Researcher: The target is a DUF3237 domain-containing protein from Hyphomicrobiales: MTAPTVPTLEKVMTMEATIDPPQQVGADLSIFNVPDGTITGDGFSAKIIAPSADWARPVSDNVLGLDVRLSAQTEAEHYLYFTYFGRVVITENVAGKMAGGEEVHGSEMYFTTNPIVKTNDPALAWMNDTIFVGKMQRTTSASTTSQGHLVYDVYKVV

The starting nanobody is: EVQLVESGGGLVQPGGSLRLSCAASGRLSRFLYVAWYRQAPGKGRELVAGIMVSGSTYYADSVKGRFTISRDNAKNTLYLQMNSLRPEDTAVYYCVALSDGPVDDDDPYEWFKSYWGQGTLVTVSS

Here is the predicted structure of the unmutated complex.
Amino acid sequence: MTAPTVPTLEKVMTMEATIDPPQQVGADLSIFNVPDGTITGDGFSAKIIAPSADWARPVSDNVLGLDVRLSAQTEAEHYLYFTYFGRVVITENVAGKMAGGEEVHGSEMYFTTNPIVKTNDPALAWMNDTIFVGKMQRTTSASTTSQGHLVYDVYKVV
Amino acid sequence: EVQLVESGGGLVQPGGSLRLSCAASGRLSRFLYVAWYRQAPGKGRELVAGIMVSGSTYYADSVKGRFTISRDNAKNTLYLQMNSLRPEDTAVYYCVALSDGPVDDDDPYEWFKSYWGQGTLVTVSS
Repeated sequence: MTAPTVPTLEKVMTMEATIDPPQQVGADLSIFNVPDGTITGDGFSAKIIAPSADWARPVSDNVLGLDVRLSAQTEAEHYLYFTYFGRVVITENVAGKMAGGEEVHGSEMYFTTNPIVKTNDPALAWMNDTIFVGKMQRTTSASTTSQGHLVYDVYKVV
Repeated sequence: EVQLVESGGGLVQPGGSLRLSCAASGRLSRFLYVAWYRQAPGKGRELVAGIMVSGSTYYADSVKGRFTISRDNAKNTLYLQMNSLRPEDTAVYYCVALSDGPVDDDDPYEWFKSYWGQGTLVTVSS
């Protein structure tokens, strides 16, 4: 049997996160704090801990560039650390839903990331050697007066 | 604070036309998306038509071919031309805008904040 020539994706964990209203540092930078959330996968769970945030920058008029650093602690009291960039593309339909305060689903919006994971958890050491892809499952945007919510699937590249 | 004020609603017979206007107190070109929502009695709000800062437009299937959204950035006004009106178009129509954040320190716009007008009533009835 030969190895495949086309990489494939295997879902390995799901992140559910609360997103704080943005800190509008300037027209080219918004910081979205991530104060709470959970990460679950086969045989483990973790809680998102401080510091965790997205230093988001516009790429173009309708595309937001993500720059995330996110820390979590497993139930075994070991650490996971995620770093990733991303692209969020806001099309006409998505912008309408955002304006109306509606939830957006992953089939409606390009929201894709490239996580790198560091961990000292022995049971999860394989993550240190793995390339990941992240995909938004569903989201409600944060506003200046309310928190947003994000459900986000993480896949390993095989 | 950014304000949106709708006008042009009224009573019209089926098959008739109306033009809605939405005047913005700030620069209309500073919004990522501007749109018309409507809410019929006892119903939820429905996105009718929208226009991106890029000029790209969206229309709900129920109004496609009958309604036209446009904007005049020089007058800071969004329009909805409604033709071939039907009784099911009866609703309060709201002007809505989505901000993509400030350009500088004195801009009142916030990232991903929606702004809503007070609404204008359109009644389509014999």

How does it sit?

Modeller: Structures and outcomes here all come from computer prediction, not measurement. Numbering is sequential along each chain, not by an antibody scheme.

The binder's Tyr33, Tyr37, Leu98 and Ser114 line the target's helical stretch from Glu92 to Gly100. In CDR3, Trp111 lies on neighbouring target strands, and Phe112 meets the target's hydrophobic Leu64, Ile90 and Met98.

Researcher: What does leucine in place of Val53, in CDR2, do?

Modeller: Predicted binding is essentially unchanged, so valine stays. Neither side chain keeps a lasting contact with the target.

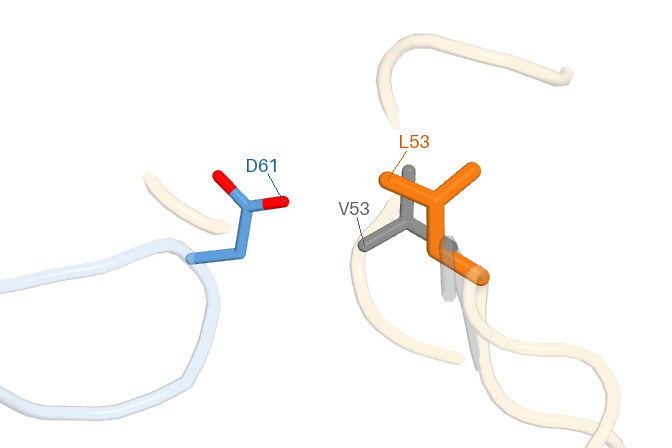
Leucine in place of Val53 near target Asp61, with the old side chain gray, the new one orange and the target blue. Throughout, dashed lines are the polar contacts of just the one model drawn; a bond that most other predictions lack is treated as absent in the text.

Researcher: And aspartate in place of Leu98, in CDR3?

Modeller: That variant ranks worse. Leucine rests against the target's Ala95, Met98 and Ala99, a nonpolar surface probably ill suited to a charge. The aspartate cannot be reliably placed.

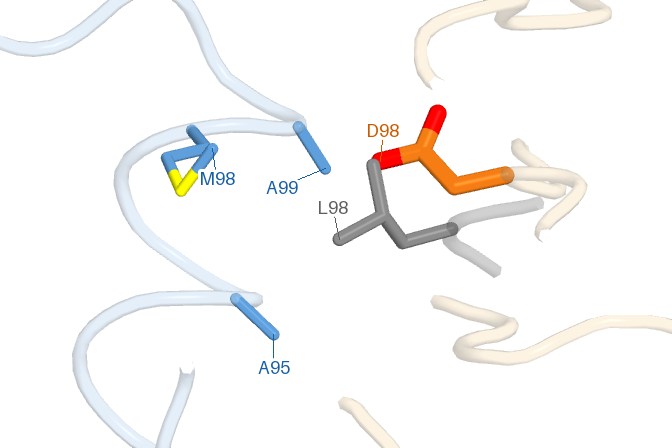
Aspartate in place of Leu98, with target Ala95, Met98 and Ala99.

Researcher: Serine in place of Pro102, also in CDR3?

Modeller: It ranks about level, and the baseline stands. Proline only grazes target Gln24 and Ala27, so there may be little to lose, though serine's position is uncertain.

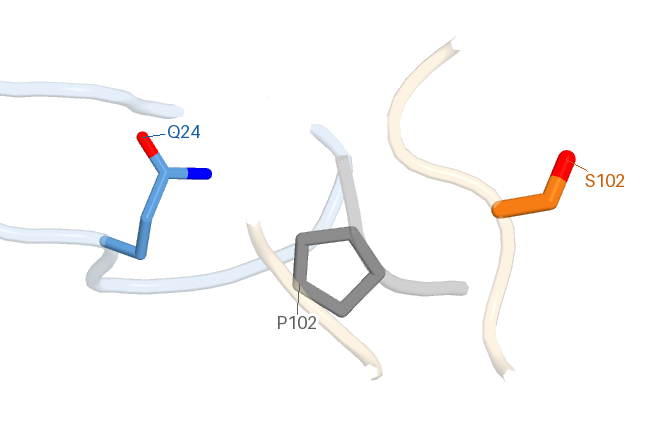
Serine in place of Pro102, with target Gln24.

Researcher: What about tyrosine in place of CDR2's Ser56, with glutamate, leucine and tyrosine in place of CDR3's Val96, Trp111 and Phe112?

Modeller: Predicted affinity is lower, and none is kept. In the baseline, Ser56 hydrogen-bonds to target Glu92, Val96 touches target Ala99, and both aromatics cover target Leu64. The variant has no dependable pose, and no single change can be blamed.

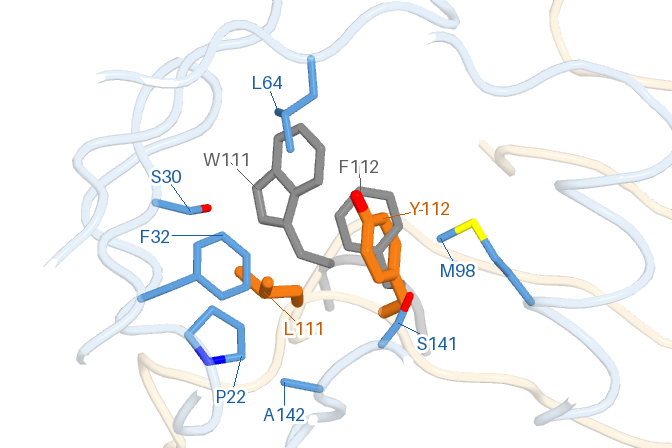
Leucine and tyrosine in place of Trp111 and Phe112, laid onto the earlier pose near target Phe32, Leu64 and Met98.

Researcher: Phenylalanine in place of CDR1's Leu32, with serine in place of Phe112?

Modeller: The pair ranks below the baseline. Both original residues touch target Ile90, and a small polar serine would plausibly leave that patch uncovered. However, the new geometry is unclear and the changes cannot be separated.

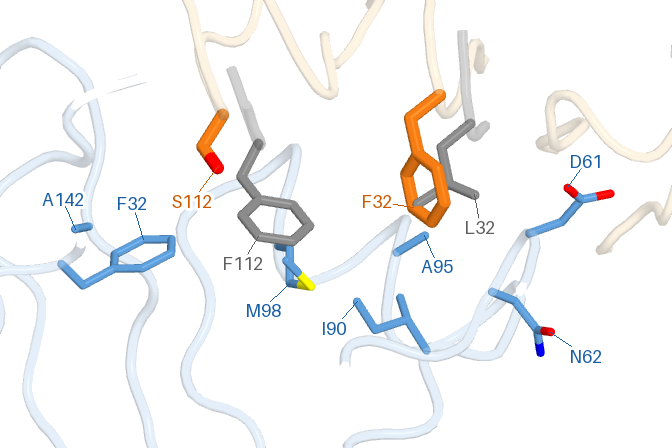
Phenylalanine and serine in place of Leu32 and Phe112, with target Asn62, Ile90 and Met98.

Researcher: Asparagine in place of Tyr58, in CDR2?

Modeller: Predicted binding is greatly improved, making this the baseline. Tyrosine only brushes target Glu92 and Asn93. The shorter asparagine settles against Glu92 and hydrogen-bonds to its backbone and to Asn93, which likely explains the gain. Elsewhere, binder Tyr33 gains target Ala99, while binder Leu47 leaves target Gly96.

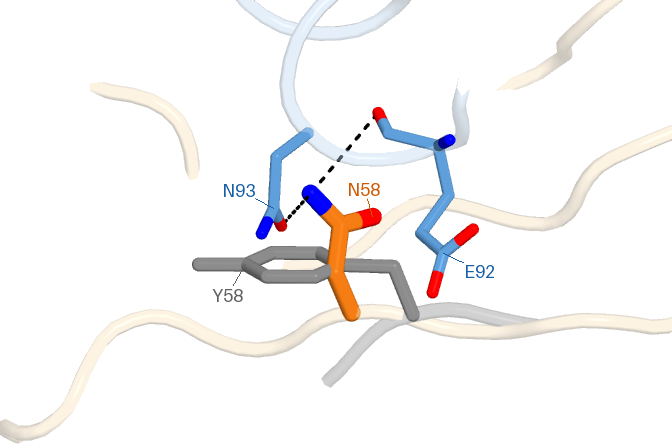
Asparagine in place of Tyr58, with target Glu92 and Asn93.

Researcher: How does serine in place of Pro102 fare on this baseline?

Modeller: Now it ranks better and is kept. Serine has less contact with target Ala27 than proline has here, but binder Val103 picks up that residue, and binder Pro108 reaches target Gln24 and Gly26. Removing proline's constraint may let the loop resettle.

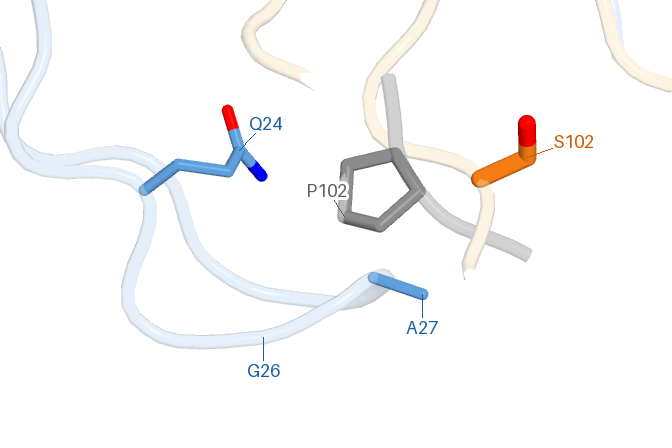
Serine in place of Pro102, with target Gln24, Gly26 and Ala27.

Researcher: Arginine in place of Val53, with methionine in place of Trp111?

Modeller: Predicted affinity is higher, and both carry forward. Where valine simply touches target Asp61, arginine forms a salt bridge and a hydrogen bond to its backbone. Flexible methionine keeps tryptophan's contacts with target Gln24 and Leu64, trading Ile90 for Ser30 and Phe32. Either change could be responsible.

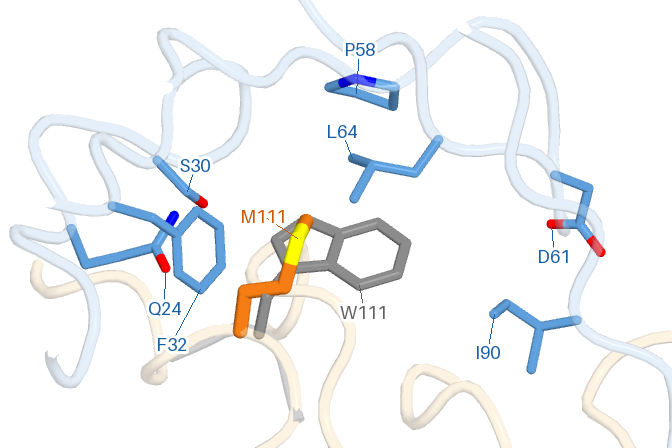
Methionine in place of Trp111, with target Gln24, Ser30, Phe32 and Leu64.

Researcher: Glutamate in place of Phe112?

Modeller: This ranks far worse. The ring's packing against target Phe32, Leu64, Ile90 and Met98 gives way to a hydrogen bond with target Ser30, and binder Met111 loses contacts too. A carboxylate appears to suit this hydrophobic patch poorly.

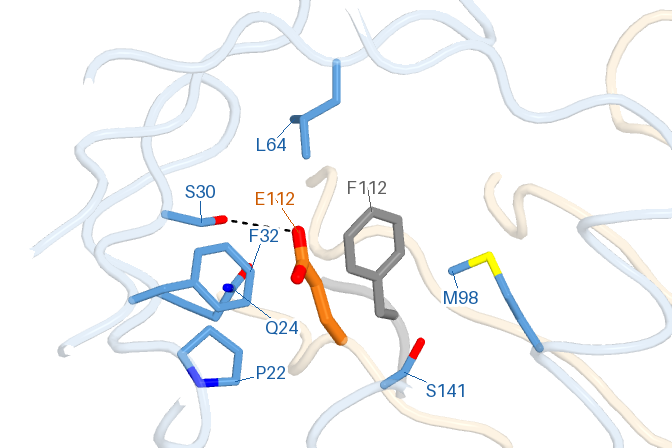
Glutamate in place of Phe112, with target Ser30, Phe32, Leu64 and Met98.

Researcher: Take arginine and asparagine in place of CDR2's Ser54 and Thr57, plus tryptophan and threonine in place of CDR3's Asp100 and Pro108. What happens?

Modeller: Predicted binding improves, and this becomes the baseline. Ser54 and Asp100 hardly reach target Asp61. Arg54 forms a salt bridge with it, while Trp100 spreads across target Pro58, Asn62, Val63, Leu64 and Ile90. Asn57 and Thr108 make little or no contact, though binder Tyr109 now meets target Gln24 and Ala27. Charge pairing and added packing are plausible causes, but neither is isolated.

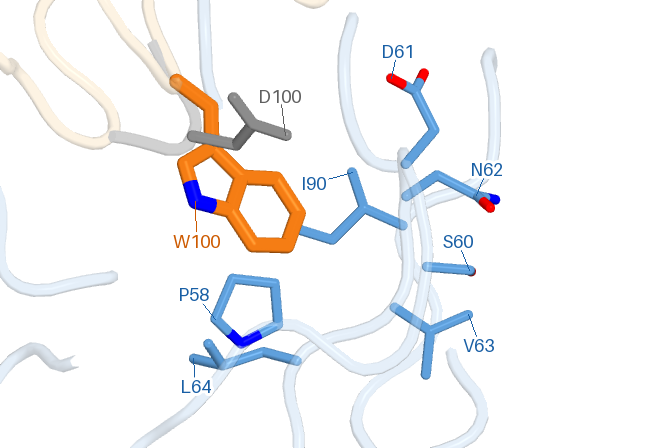
Tryptophan in place of Asp100, with target Pro58, Asn62, Val63, Leu64 and Ile90.

Researcher: Alanine and histidine in place of CDR1's Leu32 and Tyr33, with isoleucine and glycine in place of CDR3's Val96 and Ser114?

Modeller: Predicted binding is sharply reduced. The original residues contact target Ile90 and the helix, including Ser114's hydrogen bond to the backbone of target Ala99. Disturbing them together may undo that face, but there is no trustworthy pose to show how.

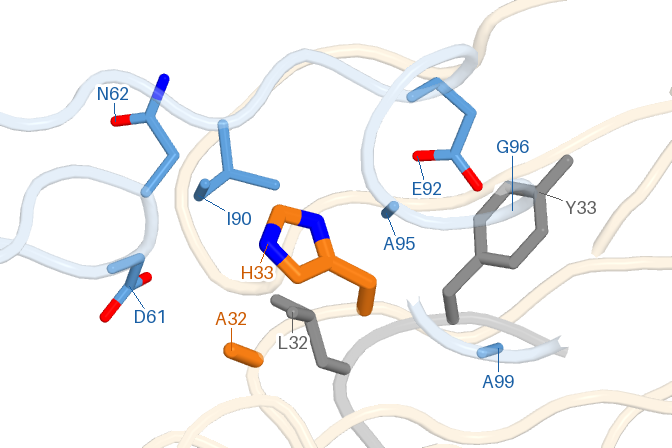
Alanine and histidine in place of Leu32 and Tyr33, with target Ile90, Glu92, Ala95 and Gly96.

Researcher: Methionine in place of Tyr109, in CDR3?

Modeller: It ranks worse. Tyrosine lies against target Gln24 and Ala27 and hydrogen-bonds to the latter's backbone. Methionine, lacking both ring and hydroxyl, merely skims Gln24, which probably accounts for the drop.

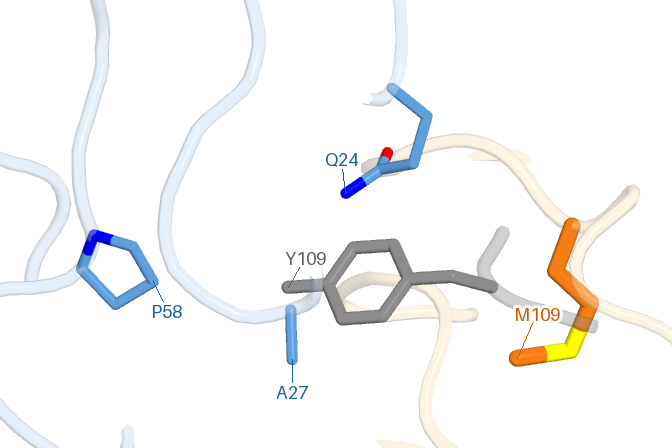
Methionine in place of Tyr109, with target Gln24, Ala27 and Pro58.

Researcher: Histidines in place of both Met111 and Ser114?

Modeller: Predicted affinity falls. His111 hydrogen-bonds to target Gln24 and Ser30, and His114 to target Ser141 and Ala142. But position 111 loses target Leu64 and Thr144, position 114 loses its bond to target Ala99, and binder Arg54 loses its salt bridge. The new polar contacts apparently do not repay those losses.

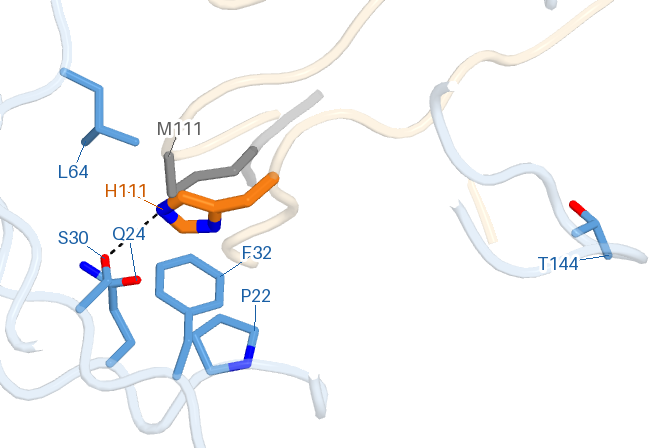
Histidine in place of Met111, with target Gln24, Ser30, Leu64 and Thr144.

Researcher: Leucine in place of Asn58?

Modeller: The variant ranks far below the baseline. Leucine is similar in size and still touches target Glu92 and Asn93, but its side chain cannot hydrogen-bond. That points to the amide's bonds as what matters here.

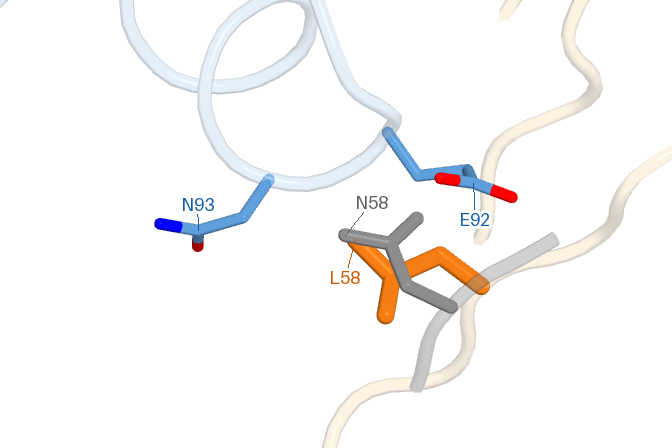
Leucine in place of Asn58, with target Glu92 and Asn93.

Researcher: Tyrosine in place of Asn57?

Modeller: Predicted binding is about the same, so asparagine stays. Either residue scarcely reaches target Glu92.

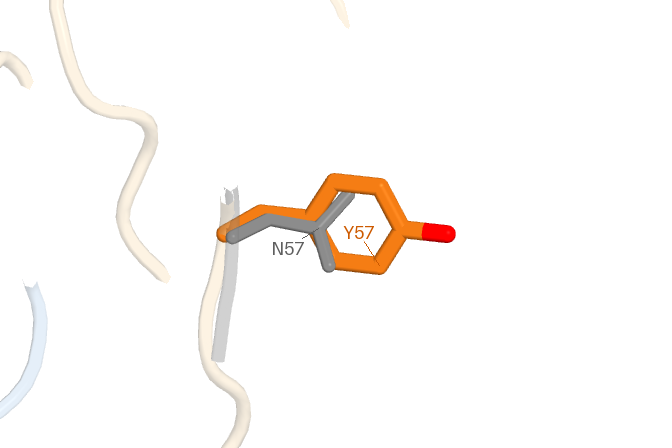
Tyrosine in place of Asn57, with no target residue close enough to draw.

Researcher: Glycines in place of Arg54 and Phe112?

Modeller: Together they rank worse. The salt bridge to target Asp61 disappears, as does the ring's packing on target Ile90, Met98 and Ser143. Binder Tyr109 also loses packing. Any of these could contribute.

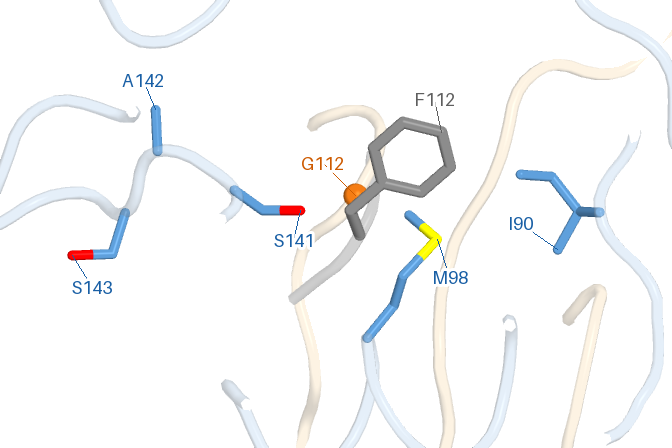
Glycine in place of Phe112, with target Ile90, Met98 and Ser143.

Researcher: Which design ranks best overall?

Modeller: The one carrying Arg53, Arg54, Asn57, Asn58, Trp100, Ser102, Thr108 and Met111. It ranks far above the start, with a confidently predicted interface: EVQLVESGGGLVQPGGSLRLSCAASGRLSRFLYVAWYRQAPGKGRELVAGIMRRGSNNYADSVKGRFTISRDNAKNTLYLQMNSLRPEDTAVYYCVALSWGSVDDDDTYEMFKSYWGQGTLVTVSS

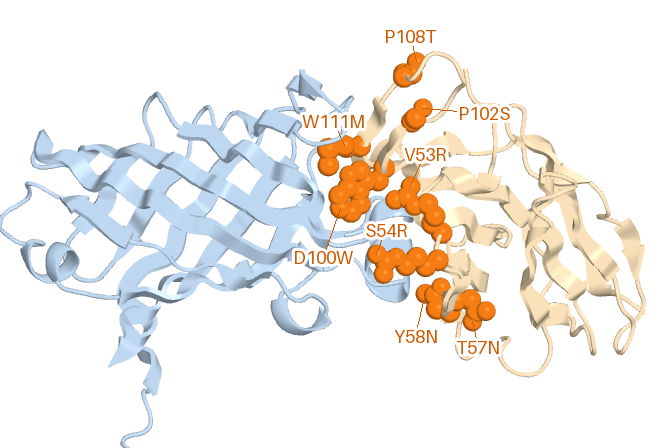
The final complex, with the target pale blue, the binder pale orange and side chains that differ from the start as orange spheres.

Researcher: So what does this target want from a binder?

Modeller: The predictions most clearly favor a short hydrogen-bonding amide at binder position 58, facing target Glu92 and Asn93, and a hydrophobic ring at 112, against target Ile90 and Met98. They also favor nonpolar Leu98 on the target's helix and Tyr109 beside target Ala27.

With support only from combined changes, they favor arginines at 53 and 54 around target Asp61, tryptophan at 100 and methionine at 111 over target Leu64, and keeping the binder's Leu32, Tyr33, Val96 and Ser114. Position 57 looks tolerant, while the benefit of Ser102 depends on the surrounding sequence.

They argue against acidic side chains at 98 or 112, leucine or tyrosine at 58, and histidines together at 111 and 114.